Designing a minibinder for a RiboL-PSP-HEPN protein

The surface this binder covers is built mostly from helices, with loops at its edges, and mixes small alanines and glycines with aromatic and charged side chains. It belongs to a RiboL-PSP-HEPN domain-containing protein from Rhizobacter sp. Root404, possibly just one domain of it. The binder has 65 residues and two helices.

Target: MDLDMEFVEVEEAKNWYVAALDGLRHLETAIHTNTKTRLSEVTLDQVHGMTVREWHEFLNDRELEHEMFASLAVLACFEGIIRRDAENRGAVNKGQQFFHRFHPIASEDHVSIMRIFDLWAAEFSTGHTLRKRVSALKNLYRDRNTLAHGRATRGQFTFDVISEKLEAALKKWKQFVPDFGSL

Starting binder: RRSDLTPEELFRRFLSHLRFVIRIQSDILSPEEYRRFVRFPRRLAAFVYNFLFGGSVSFEDFPDL

Modelled complex:
């Protein structure tokens, strides 16, 4: 999969996130107003027999789960991009930038994403914009480990914040390393 | 309040969530919008599965949601 396909997947994940959230809110409104619009009996049957308190809690939990799962998915997608680039960048005889940095890990199993970020940081001086983006990603991926244990959010750890940070980092990577993600 | 989940339990919840969202959307979206929408949950499911379990299952081989 080339870089354009991977970037489109992140944006398509964003579109999916919004569409699914709108669907949950549409269901909530339909139940709250007792309006039978386009929702089938099969869909409405999933909340059948619930009290007002119960279906509010049920839908709120579904929105929280949506936030968590969408965040995990986009982080997983972006990690795949990072790992594939690092693997290809370290491959013999490709003439790519930073081969010397990534070649030592090209044959290793179980390389942590944090180590890959450290390798990228090492190529740029302190204060360099890309190095700053990499440092922010390291923090984000530490928070991802907490999220992967079933914790829904931590302060401002939302899908919108995550996707914005990933897109900003990708833009900077491509600015300073034009072949990033396309090797 | 929420306890840590095993990767297996997390993925099971992920699939349950995707199925619920798809069910709602099947009622709301036009046929063309739905076809566009439903492709991504399958791709996301396969990608998240591979991320959690270290696999390489293609999303085209992943079970229907």
């Amino acid at each position: 999969m080339d870089l354009d396909m991977e970037f489109v997947e992140v944006e398509e994940a964003k579109n999916w996130y919004v569409a699914a959230l709108d669907g949950l809110r549409h269901l909530e409104t339909a139940i709250h107003t007792n309006t039978k619009t386009r929702l089938s009996e099969v869909t409405l049957d999933q909340v059948h027999g619930m009290t007002v308190r119960e279906w509010h809690e049920f839908l709120n939990d579904r929105e929280l789960e949506h936030e968590m799962f969408a965040s995990l998915a986009v982080l997983a997608c972006f990690e795949g991009i990072i790992r594939r680039d690092a693997e290809n960048r370290g491959a013999v005889n490709k003439g790519q930038q930073f081969f010397h940095r990534f070649h030592p890990i090209a044959s290793e199993d179980h390389v942590s994403i944090m180590r890959i970020f450290d390798l990228w940081a090492a190529e740029f001086s302190t204060g360099h914009t890309l190095r700053k983006r990499v440092s922010a990603l390291k923090n984000l991926y530490r928070d991802r480990n907490t999220l992967a244990h079933g914790r829904a959010t931590r302060g401002q750890f939302t899908f919108d914040v995550i996707s914005e940070k990933l897109e900003a980092a990708l833009k900077k990577w491509k600015q300073f390393v034009p072949d990033f993600g396309s090797l | 309040r929420r306890s840590d989940l095993t990767p297996e339990e997390l993925f099971r919840r992920f699939l349950s969530h995707l199925r619920f969202v798809i069910r709602i959307q099947s009622d709301i979206l036009s046929p063309e919008e739905y076809r566009r929408f439903v492709r991504f949950p399958r791709r996301l499911a396969a990608f998240v599965y591979n991320f959690l379990f270290g696999g390489s299952v293609s999303f085209e081989d992943f079970p229907d949601l």

Every structure and effect here is a computer prediction, not a measurement. Mutations are always in the binder, and each design is made from and compared with the running best.

Problem: Loop residue R2 grazes target R151, and R43 in helix 2 forms salt bridges with target E9 and E12. What do R2F and R43I do together?

Solution: The design ranks higher and becomes the running best. F2 rests on target E65, M68 and F69, and I43 on target V8. New nonpolar contact may outweigh the lost salt bridges and loop contacts with target H149 and G150, but neither mutation can be credited alone.

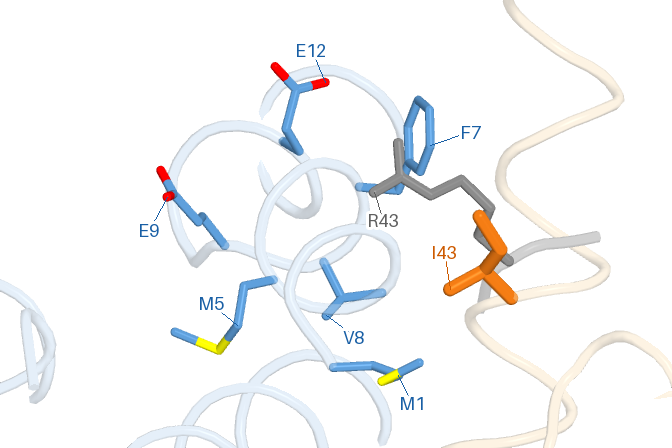
R43I near target V8, E9 and E12, with the old side chain gray, the new one orange and target residues blue. Dashes in these pictures mark polar contacts in a single prediction; a bond that most other predictions lack is treated as absent in the text.

Problem: F47 in helix 2 lies against target V8, A76, C77 and G80. How does F47L fare?

Solution: Predicted affinity is lower. Leucine keeps only V8 and C77, probably lacking the reach to cover the small A76 and G80.

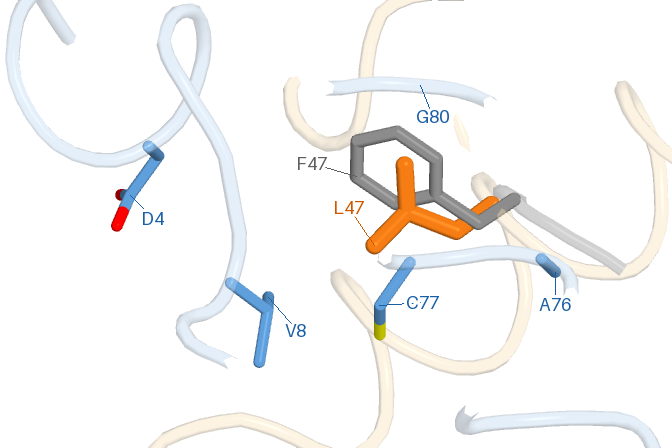
F47L with target V8, A76, C77 and G80.

Problem: F51 in helix 2 contacts target L72, L75, A76, E79, Y141 and R144. What follows from F51D?

Solution: It is a poorer predicted binder. Aspartate forms a salt bridge with R144 but gives up most of the packing and sits near the like charge of E79, apparently a poor exchange.

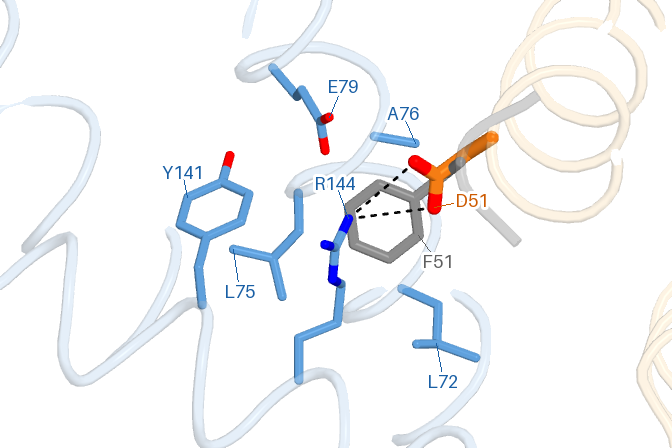
F51D with target L72, A76, E79 and R144.

Problem: F14 in helix 1 leans on target F69. What happens with F14W?

Solution: The design ranks far lower. The model cannot place the binder reliably, so no contacts explain this; the larger ring may simply not fit.

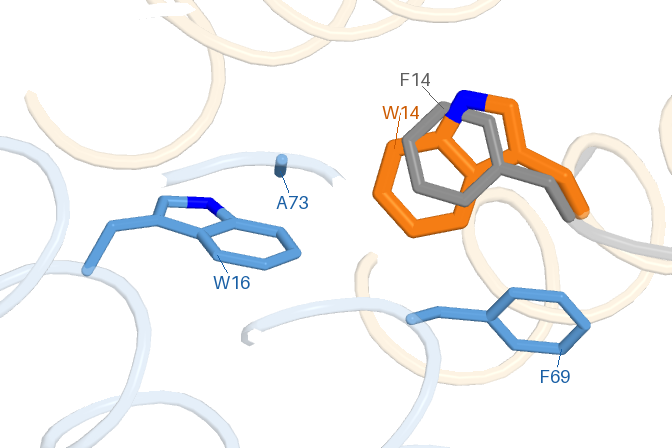
F14W with target W16, F69 and A73.

Problem: Q25 in helix 1 hydrogen-bonds to the backbone of target A19, and F51 covers the patch around target A76. How do Q25K and F51M compare with the running best?

Solution: Predicted affinity is much lower. K25 keeps the hydrogen bond, while M51 holds L72, A76 and R144 but loses L75, E79 and Y141. These changes do not show which mutation causes so large a drop.

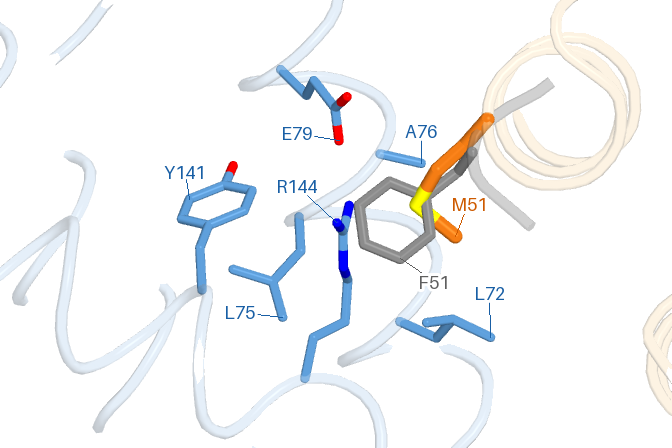
F51M with target L72, A76, Y141 and R144.

Problem: F20 in helix 1 nestles among target L24, Q46, F58 and R62. What does F20E do?

Solution: This is a much poorer predicted binder. Glutamate loses L24 and only brushes the others. Despite the nearby arginine, the site seems to prefer nonpolar cover to a negative charge.

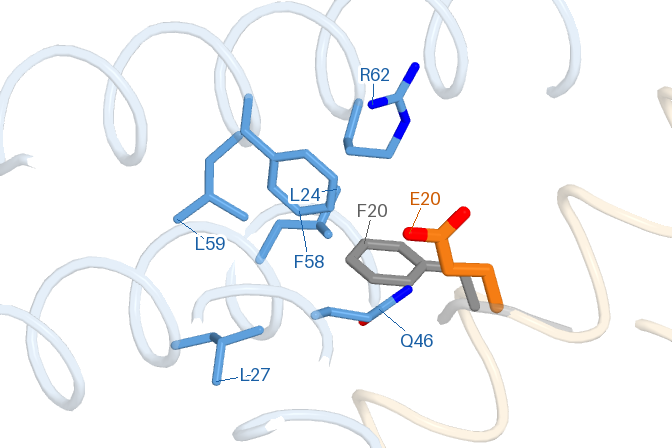
F20E with target L24, Q46, F58 and R62.

Problem: In helix 1, R23 touches target V42, and I24 touches target G23 and L27; in helix 2, P41 meets target W16. What comes of R23Y, I24Q and P41M?

Solution: The combination ranks far lower, with no dependable placement of the binder. A polar glutamine in the nonpolar seat of I24 is one possible cause, but the three effects cannot be separated.

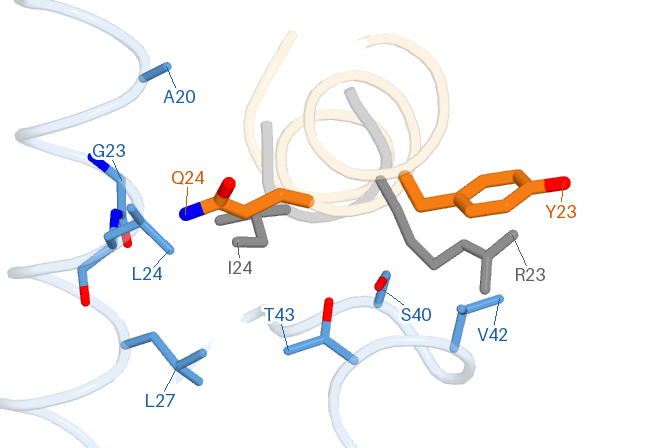
I24Q and R23Y with target G23, L27, V42 and T43.

Problem: With I24 seated on target G23 and L27, what is the effect of I24F alone?

Solution: Predicted affinity falls sharply. Phenylalanine touches the same two residues, so the contacts offer no explanation. Its ring may be the wrong shape for close packing over a glycine.

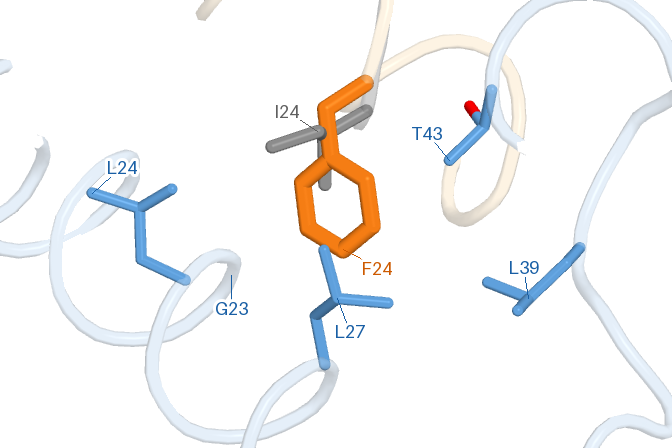
I24F with target G23, L24 and L27.

Problem: R23 touches target V42, and F51 spans the patch from target L72 to R144. How do R23Y and F51M fare as a pair?

Solution: They rank far lower. Y23 only skims target V42 and T43, M51 again covers less than phenylalanine, and binder D27 loses its hydrogen bonds to target S40. Disturbing that loop contact may matter, though neither mutation is isolated.

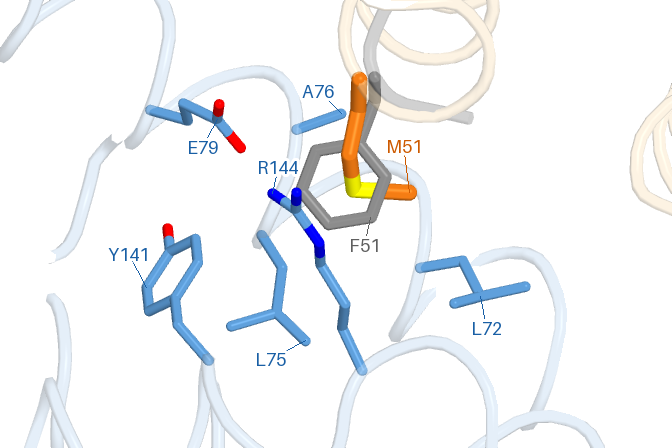
F51M with target L72, L75, A76 and R144.

Problem: In helix 1, V21 sits on target A20, while D27 touches target L39 and hydrogen-bonds to target S40 and T43. Loop residue F59 touches target L3. What do V21F, D27E and F59H do?

Solution: The result is a poorer predicted binder. F21 adds target L24 and H66, E27 keeps the aspartate's contacts, and H59 lets go of L3. Crowding at position 21 or the lost loop contact could be responsible.

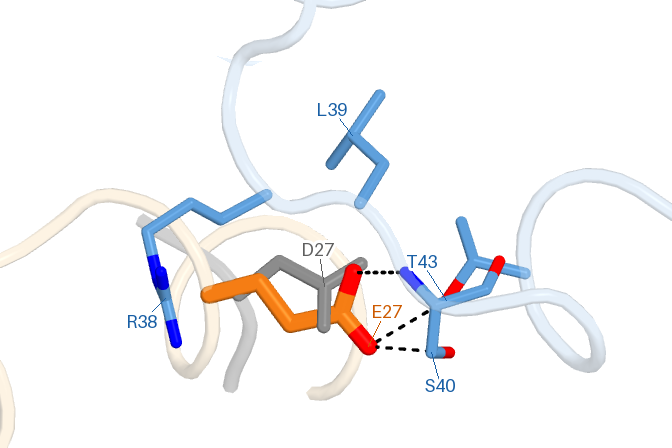
D27E with target L39, S40 and T43.

Problem: F40 in helix 2 lies on target V8 and W16, F51 covers the patch around target A76, and loop residue S58 has no lasting contact. What follows from F40L, F51M and S58T?

Solution: Predicted affinity is higher, and all three enter the running best. L40 meets target E12 and W16, M51 holds L72, L75, A76 and R144, and T58 stays free. Binder L44 gains target V8, and binder L5 hydrogen-bonds to target H149. Smaller side chains may let helix 2 settle better. No single mutation earns the credit, but methionine is evidently acceptable here, which casts suspicion on its earlier partners, Q25K and R23Y.

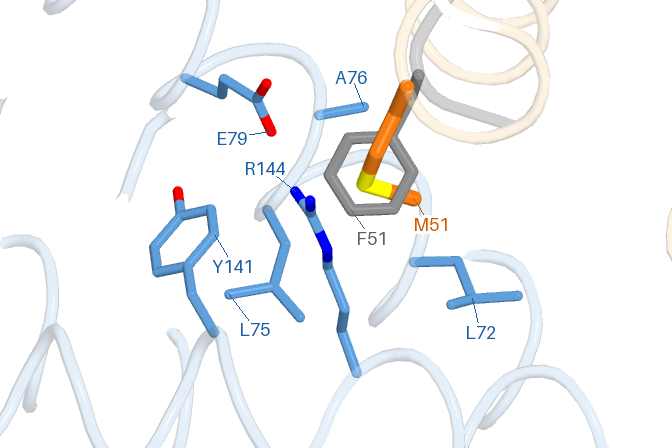
F51M with target L72, L75, A76 and R144.

Problem: P41 in helix 2 rests against target W16. What does P41S change?

Solution: The design ranks higher and takes over as the running best. Serine hydrogen-bonds to W16, whose ring NH can act as a donor. That bond is a likely reason, and removing a proline may also relax the helix.

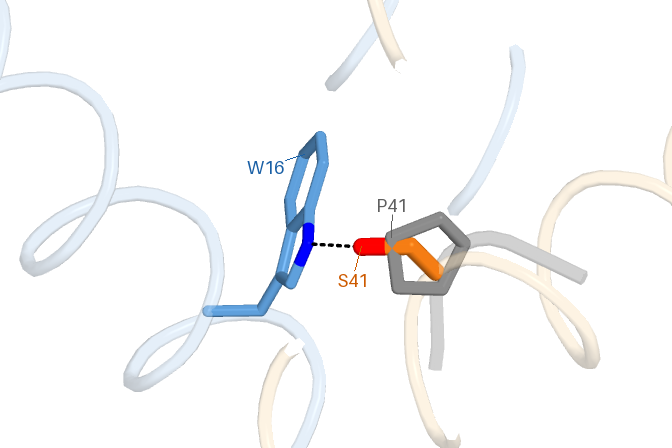
P41S beside target W16.

Problem: F14 touches target F69, Q25 bonds to the backbone of target A19, and L52 in helix 2 grazes target A148. How do F14I, Q25G and L52V fare?

Solution: Together they lower predicted affinity. I14 touches target M68 and F69, and V52 still grazes A148, but G25 loses the hydrogen bond and binder L10 and H17 leave F69. Either loss could contribute, as could glycine's tendency to loosen helices.

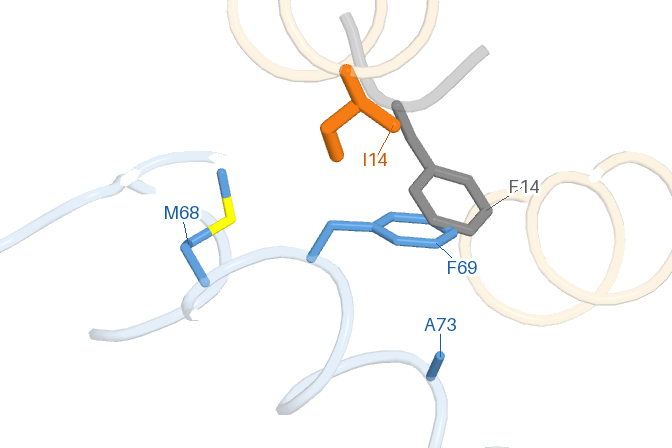
F14I with target M68, F69 and A73.

Problem: F20 contacts target L24, Q46, F58 and R62, and M51 contacts target L72, A76 and R144. What happens with F20N and M51K?

Solution: This design ranks lower. N20 scarcely reaches Q46 and R62, and K51 trades its packing for a salt bridge with target E79. Both sites lose nonpolar cover, which probably outweighs the new charge pair.

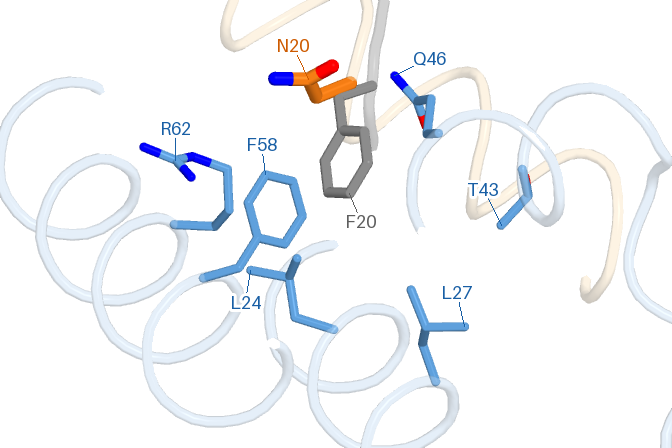
F20N with target L24, Q46, F58 and R62.

Problem: Starting again from F20 among target L24, Q46, F58 and R62, what does F20L do?

Solution: Predicted affinity is about unchanged, and the running best stays. Leucine keeps only R62, so the contacts alone do not explain the tie. Set beside glutamate and asparagine, it suggests that nonpolar character matters more here than a ring.

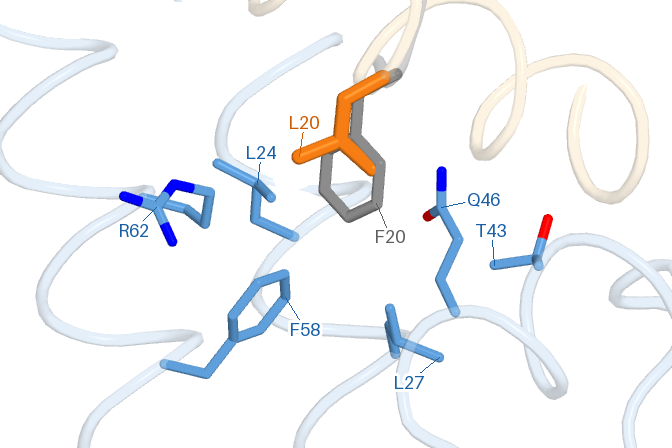
F20L with target L24, Q46, F58 and R62.

Problem: R19 in helix 1 has no persistent target contact, while F47 lies on target E6, F7, A76, C77 and G80. What comes of R19E and F47K?

Solution: The pair makes a poorer predicted binder. E19 remains free, and K47 makes only glancing contact with target M5, A76 and C77. Since F47L also ranks lower, the lost ring is the likelier cause.

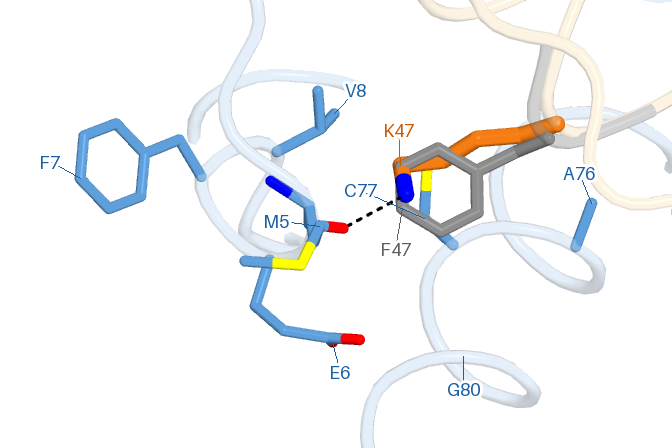
F47K with target F7, A76, C77 and G80.

The overall best is the P41S design, which also carries R2F, F40L, R43I, F51M and S58T. It ranks far higher than the start, and its interface is predicted with confidence.

Final binder: RFSDLTPEELFRRFLSHLRFVIRIQSDILSPEEYRRFVRLSRILAAFVYNMLFGGSVTFEDFPDL

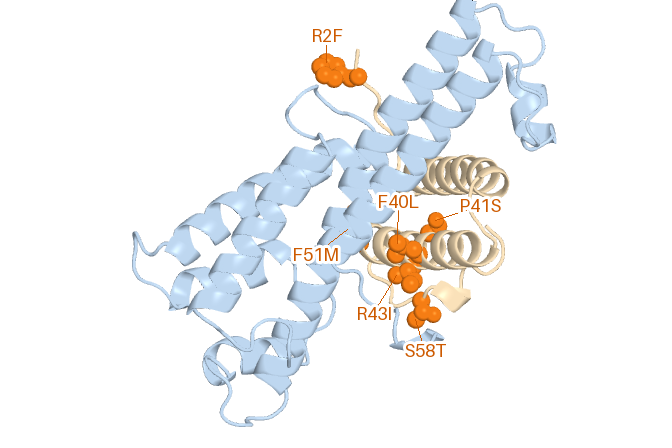
The final complex, with the target pale blue, the binder pale orange and side chains that differ from the start as orange spheres.

The predictions favor a largely nonpolar face across both binder helices. In helix 1, that means phenylalanine at 14 against target F69, isoleucine at 24 over target G23 and L27, and phenylalanine or leucine at 20 by target R62. The best design also keeps hydrogen bonds from binder H17, Q25 and D27 to target H66, A19 and S40, though none is tested alone.

In helix 2, the predictions favor phenylalanine at 47 over target A76, C77 and G80, phenylalanine or methionine at 51, and serine at 41 to bond with target W16. Leucine at 40 and isoleucine at 43 sit by target V8, with support only from combined mutations. The changes to avoid are larger aromatics at 14 and 24, leucine at 47, and charges at 20, 47 or 51, even when a salt bridge is on offer.